# Side-chain swaps in a minibinder against an IDEAL domain-containing protein

A tryptophan set in a helix is the most distinctive residue of this site on the target, an IDEAL domain-containing protein from Bacillaceae. A proline and a leucine join it to form a nonpolar patch, bordered by a strand and by polar loops. The binder is a minibinder of 74 residues.

Target sequence: MKYEISFKENDKGLEVNVPSCISPVAILLMGDIQSNGEPWINLIHKVLKGESSYEECTGNNCTLEIKKDITKIIDNYSEDEEECIIETIELKKIIELWVRKINNI

Starting binder sequence: NLKKRNRWDILDDKAVAEAHAAKSVAKYRARHGDKAIIEVTEPYEEGGYWYVEYAATDENGNLLPASPASEALQ

The two are predicted to dock like this:
Amino acid sequence: MKYEISFKENDKGLEVNVPSCISPVAILLMGDIQSNGEPWINLIHKVLKGESSYEECTGNNCTLEIKKDITKIIDNYSEDEEECIIETIELKKIIELWVRKINNI
Amino acid sequence: NLKKRNRWDILDDKAVAEAHAAKSVAKYRARHGDKAIIEVTEPYEEGGYWYVEYAATDENGNLLPASPASEALQ
């Protein structure tokens, strides 16, 4: 993976640390996806396969604007509406890693 | 499920999904005016999530952009 991701298991569940340039990804994983990544991965996969040119979804905290090459992630509840851009394939890898970790603890 | 769709909301609470639906309808109306046809599903539960689907279309049935990113793809 391009991004250095680390996990910390504690009494409250699974926490993730991501590079600051993609900090909204941590909010997405912990606040929106939690243990069931299937609908998120399915939308990303549709775009990566070319079945769709663009998909958009909003979870509890974040909005994803998914294109084949890059995905924009917006943390809607941060005071600054913090956002990042990440390679769509890298985001899929990170989500899959999170789902594996949280479902095996 | 809608036949055409701009966006999914994927939420873990029905009341949150209802609030998001109301806010999103108001946003689409403000963006596209009175001539836009806005379709929104009732929140439905599947796999631990509550979903709402949205479509805003013109009078000819063409999808209108839901966000700046979707607008850029037209």
């Amino acid at each position: 993976m391009k991004y250095e991701i680390s996990f910390k298991e504690n009494d409250k569940g699974l926490e993730v640390n991501v590079p600051s340039c993609i900090s909204p990804v941590a909010i997405l994983l912990m606040g929106d996806i939690q243990s069931n990544g299937e609908p998120w991965i399915n939308l990303i996969h549709k775009v990566l396969k070319g079945e769709s040119s663009y998909e958009e979804c909003t979870g509890n905290n974040c909005t994803l604007e998914i294109k084949k090459d890059i995905t924009k992630i917006i943390d809607n509840y941060s005071e600054d509406e913090e956002e990042c851009i990440i390679e769509t394939i890298e985001l899929k890898k990170i989500i899959e890693l999170w789902v594996r970790k949280i479902n095996n603890i | 499920n809608l036949k055409k769709r701009n966006r999914w909301d994927i939420l873990d609470d029905k009341a949150v999904a209802e609030a998001h639906a109301a806010k999103s309808v108001a946003k689409y109306r403000a963006r596209h005016g009175d001539k836009a046809i806005i379709e929104v599903t009732e929140p439905y539960e599947e796999g631990g999530y509550w979903y709402v689907e949205y479509a805003a279309t013109d009078e000819n049935g063409n999808l209108l952009p839901a966000s700046p990113a979707s607008e850029a793809l037209q």

All structures here, and the effect of every swap, are inferred by computation rather than measured.

In the starting design, the binder's first strand pairs with the target's strand, with backbone hydrogen bonds from binder W8 and I10 to the stretch from target E56 to T58. Binder I10 and Y49 both reach the tryptophan, target W40. Each variant is made from the best design so far and compared with it.

1. Binder D12, in a loop, hydrogen bonds to target Q34 and N60. Is D12F deleterious to binding? No, it is predicted to be highly advantageous, and it is carried forward. F12 keeps the backbone hydrogen bond to N60 and lays its ring against target D32 and Q34, while binder L11 gains contact with N60. The likely benefit is that the ring covers more surface and that a negative charge no longer sits near the acidic D32.

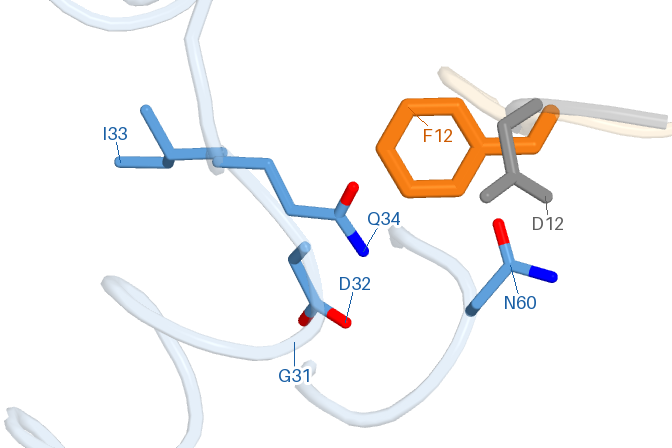
D12F, with the old side chain in gray, the new one in orange, and target G31, D32, I33, Q34 and N60 in blue. Throughout, dashed lines are the polar contacts of just the one model drawn; the discussion ignores those that don't recur across predictions.

2. Binder D9, in the first strand, only grazes target T58. Before D9S goes on an order sheet, does it hurt binding? Yes, predicted binding suffers badly, and D9 stays. The variant cannot be placed on the target with confidence, a larger effect than so slight a contact can explain.

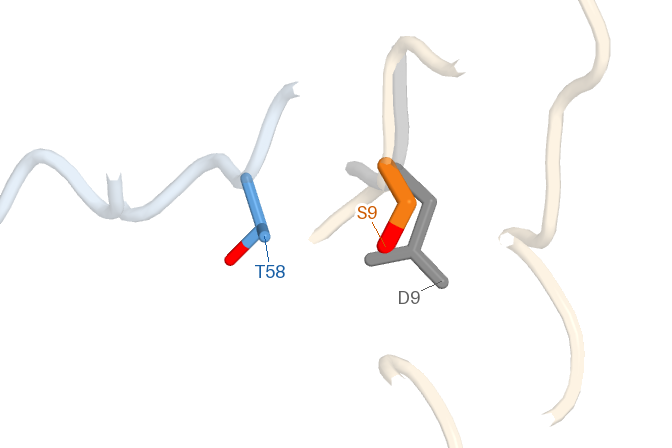
D9S beside target T58.

3. Binder F12 rests against target D32 and Q34. What happens to binding with F12I? It is predicted to weaken, so F12 stays. Isoleucine keeps the backbone bond to target N60 and touches Q34 and N60, but loses the packing against D32. A short, branched side chain probably covers this surface less well than a flat ring.

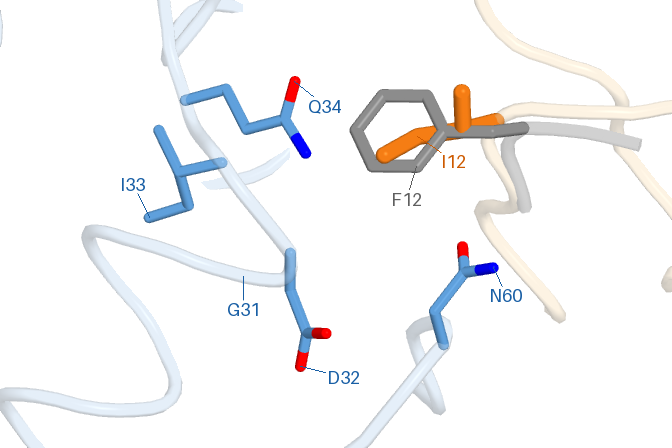
F12I among target D32, Q34 and N60.

4. Is D9A, at the binder strand position that brushes target T58, likely to strengthen binding? No, it is expected to weaken it greatly, and the swap is dropped. Again no reliable bound arrangement emerges. Alanine and serine are both smaller than aspartate and uncharged, so either size or charge could matter.

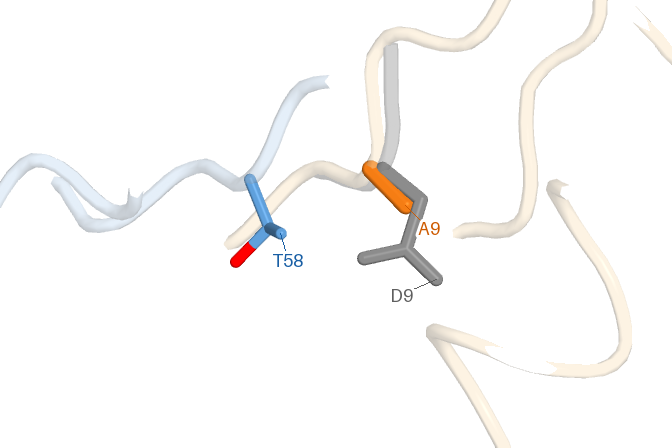
D9A beside target T58.

5. Binder N6, in the first strand, makes only glancing contact with target E56. Is N6K worth making? Probably not, since binding is predicted to fall, and N6 stays. The lysine merely skims target E55 and E56 without forming a salt bridge, and binder A69 loses contact with target E65. An opposite charge nearby is apparently not enough, though the cause of the loss is uncertain.

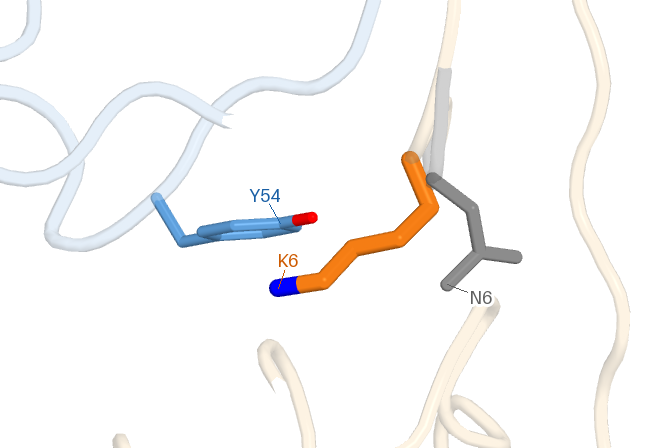
N6K shown with target Y54.

6. D9N puts an amide in place of the acid of binder D9, which lightly touches target T58. Is it deleterious? Yes, strongly so in the prediction, and D9 is retained. The complex has no dependable modelled structure. Asparagine is nearly the size of aspartate, so the results at this position together suggest that the charged carboxylate itself matters.

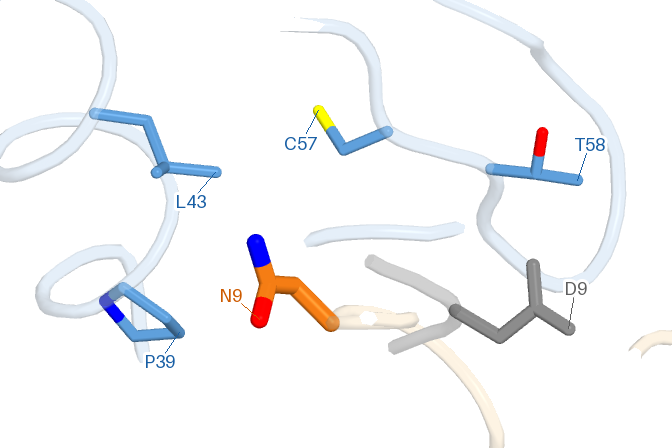
D9N, with the variant laid onto the earlier design's pose, near target P39, L43, C57 and T58.

7. Binder G47, in a loop, makes a backbone hydrogen bond to target N36. Would ordering G47H mean giving up some binding? No, the prediction is essentially neutral, and the best design so far keeps its glycine. Histidine makes the same backbone bond, which is probably why the side chain matters little. Elsewhere, binder L73 gains contact with target K67, while binder R7 loses contact with target E56.

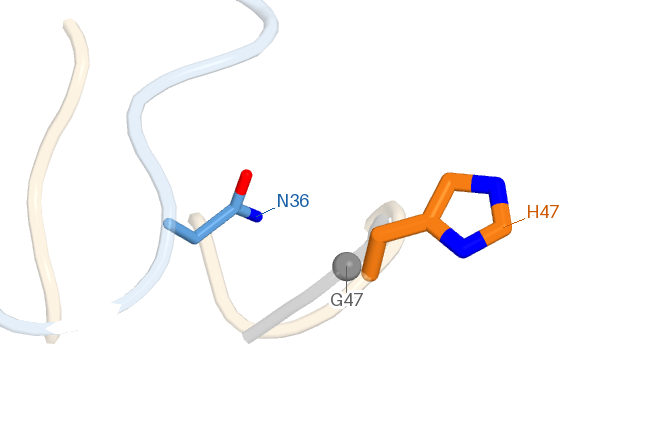
G47H beside target N36.

8. What happens if we go with F12N, replacing the binder ring that lies on target D32 and Q34? Modelled binding gets weaker, and F12 stays. Asparagine touches target N60 and hydrogen bonds to it through both side chain and backbone. However, the packing against D32 and Q34 is gone, and binder Y49 loses its bond to the D32 backbone. The added polar contact seems not to repay those losses.

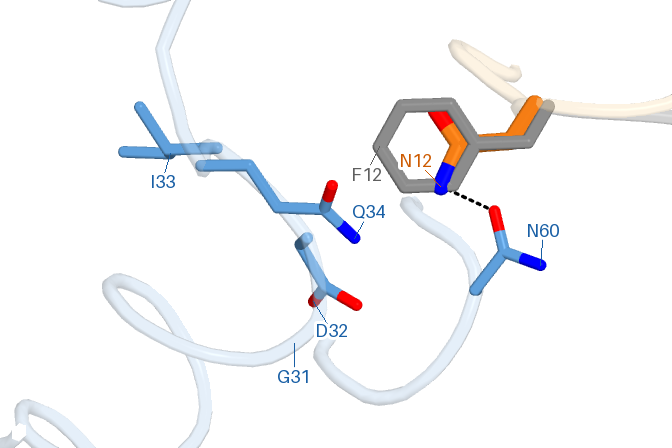
F12N among target D32, Q34 and N60.

9. Binder Y51, in the fourth strand, leans on target P39. Is Y51F likely to strengthen binding? No, it is predicted to be about neutral, and it is not carried forward. Phenylalanine meets P39 too, and binder L73 picks up contact with target K67. The ring appears to do the work here, as aromatic faces often do against proline, with little help from the hydroxyl.

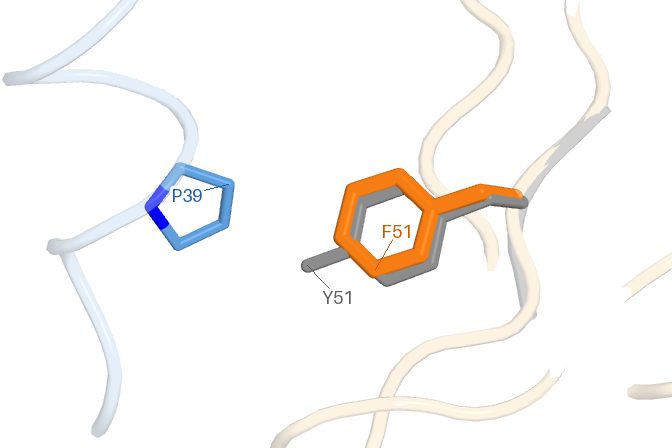
Y51F beside target P39.

10. F12Y adds a hydroxyl to the binder ring covering target D32 and Q34. Is it worth it? Probably not, as computed binding falls, and F12 stays. Tyrosine keeps that packing and the backbone bond to target N60, and even adds hydrogen bonds to the backbone of target D32 and I33. The contacts alone do not explain the loss. Perhaps stripping water from the hydroxyl costs more than the new bonds return.

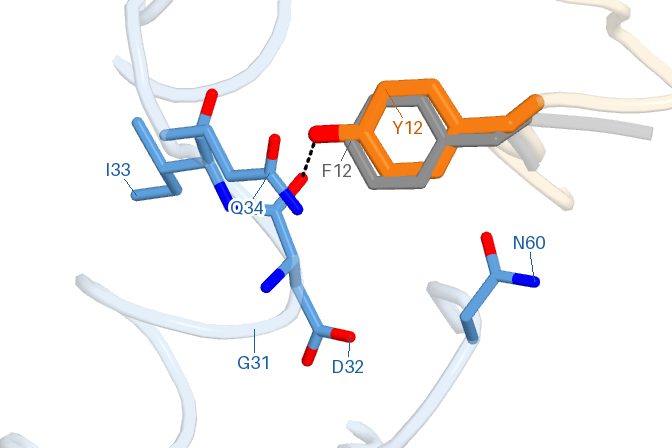
F12Y among target D32, I33, Q34 and N60.

11. Binder Y49, in the fourth strand, sits against target N36 and P39 and hydrogen bonds to target W40 and the backbone of D32, I33 and N36. Is Y49H deleterious? Yes, it is predicted to be severely so, and Y49 stays. The variant has no trustworthy placement on the target. Histidine can form hydrogen bonds, but it is probably too short to reach the partners of the tyrosine hydroxyl.

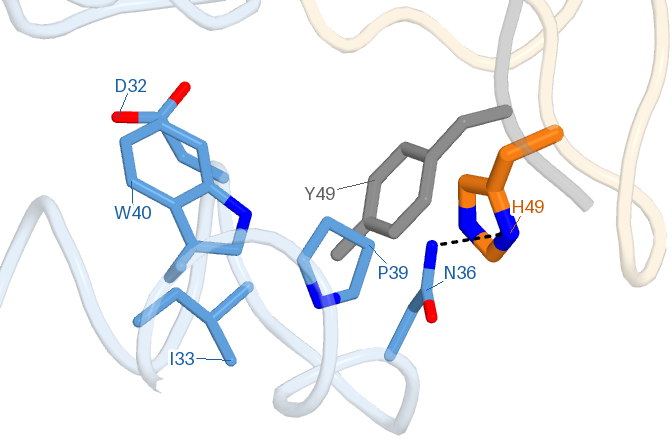
Y49H among target D32, I33, N36, P39 and W40.

12. Y49F keeps the binder's ring and removes the hydroxyl that bonds to target W40 and the nearby backbone. Before we order it, does it hurt binding? Yes, predicted binding suffers greatly, and the swap is dropped. F49 retains only its packing against target N36. Binder G47 loses its bond to N36 and binder A69 leaves target E65, although binder F12 gains contact with target G31 and N60. Together with the histidine result, this suggests that the site needs a hydroxyl held at tyrosine's full reach.

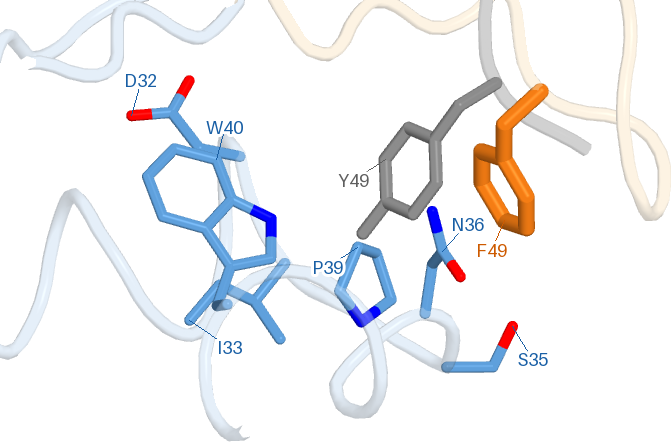
Y49F among target D32, I33, S35, N36, P39 and W40.

13. Binder R7, in the first strand, lies against target E56. What happens to binding with R7Y? It is predicted to improve, and the swap joins D12F in the best design so far. Tyrosine also lies against E56, while binder R31 now forms a salt bridge with that glutamate and binder A66 and S67 settle against target Y54. The gain may be indirect, with the ring preserving the packing and leaving E56 free to pair with another arginine.

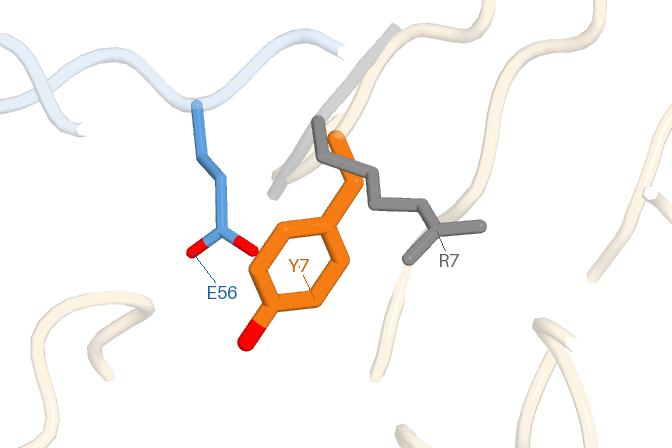
R7Y beside target E56.

14. Binder A66, in a loop, now touches target Y54. Is A66K likely to strengthen binding? No, it is expected to weaken it sharply, and A66 stays. The lysine contacts target E56 in place of Y54, without a salt bridge. A long, charged side chain may not fit where the methyl group did, and it could crowd the pairing of E56 with binder R31.

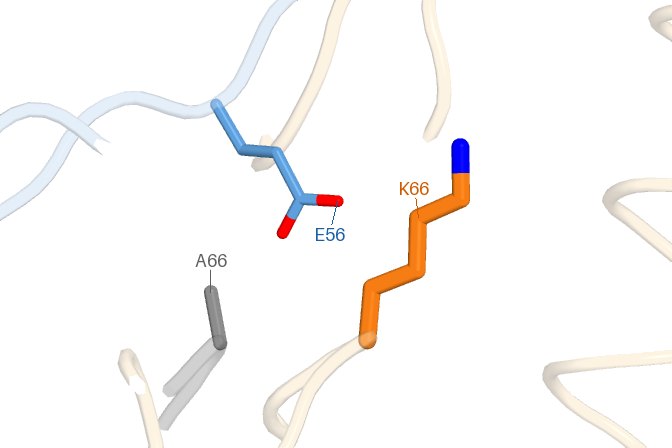
A66K beside target E56, with the old binder laid onto the new pose.

15. Binder V16, in the first helix, scarcely reaches target N60. Is V16K worth a try? Probably not, since a drop in binding is predicted, and V16 stays. Lysine's contact with N60 is just as marginal, and binder F12 gains contact with that residue. These contacts do not account for the drop.

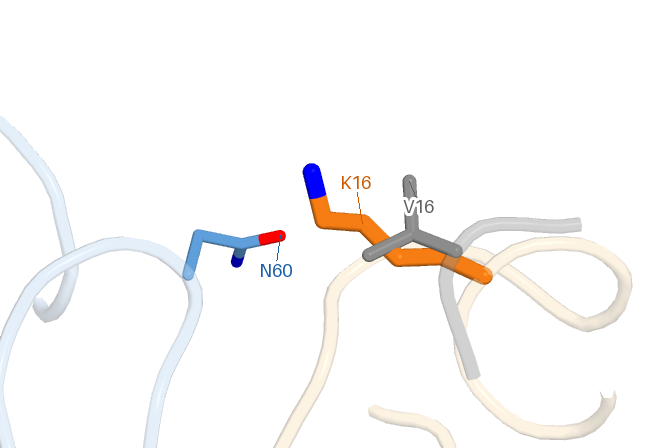
V16K beside target N60.

16. Binder D9 still just brushes target T58, now with Y7 nearby on its strand. Is D9N deleterious in this setting? Yes, the predicted loss is again large, and D9 stays. As before, the variant finds no convincing position on the target. The aspartate may help to hold the binder's own structure, but its target contacts cannot establish that.

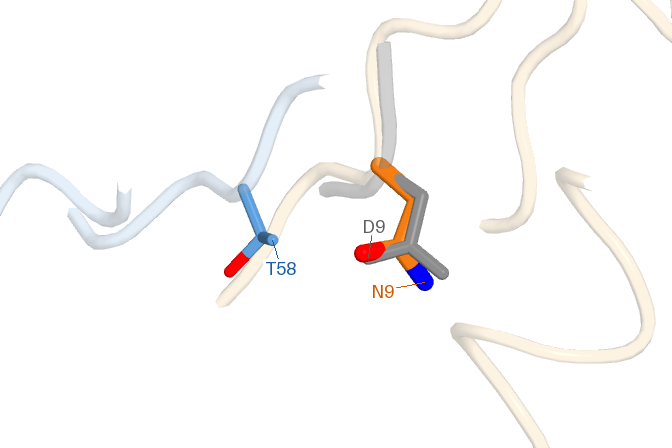
D9N beside target T58.

17. Binder S70, in the second helix, has no consistent contact with the target in the best design so far. Before S70Q goes on the order sheet, does it hurt binding? No, it is predicted to help, and it is kept. Glutamine rests against target Y54, alongside binder A66 and S67. Its greater length probably lets it reach the ring more steadily than serine can.

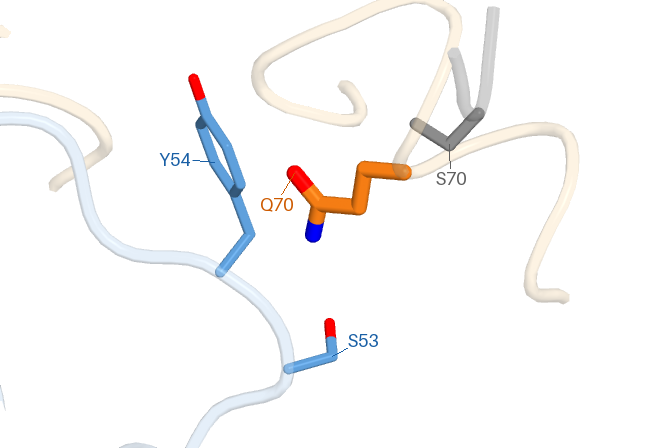
S70Q beside target S53 and Y54.

The best design overall carries R7Y/D12F/S70Q. It is predicted to bind far better than the start, and its interface is modelled with confidence.

Final binder sequence: NLKKRNYWDILFDKAVAEAHAAKSVAKYRARHGDKAIIEVTEPYEEGGYWYVEYAATDENGNLLPASPAQEALQ

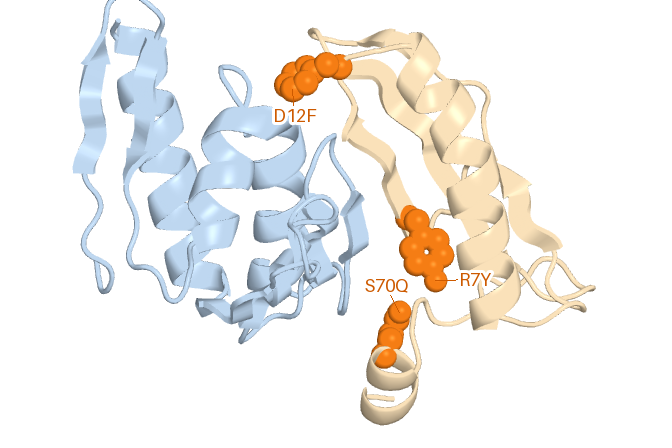
The whole final complex, with the target in pale blue, the binder in pale orange, and the side chains of R7Y/D12F/S70Q as orange spheres.

What does this target want from a binder? The predictions favor a strand paired with target E56 to T58, with large nonpolar side chains at binder W8 and I10 covering target P39, W40, L43 and C57, although neither position was varied. They strongly favor tyrosine at binder position 49, where the hydroxyl reaches target W40 and the adjacent backbone. At binder position 12 they prefer the plain ring of phenylalanine to isoleucine, asparagine, tyrosine and especially aspartate. Binder position 9 calls for aspartate despite its faint contact with the target.

Around target Y54 and E56, the predictions favor tyrosine at binder position 7, a small alanine at 66 and glutamine at 70, with binder R31 supplying the salt bridge. Binder position 47 tolerates histidine, and 51 tolerates phenylalanine. The swaps to avoid are those that remove the binder's D9 carboxylate or Y49 hydroxyl, and lysine at binder positions 6, 16 or 66, however inviting the target's acidic residues may look.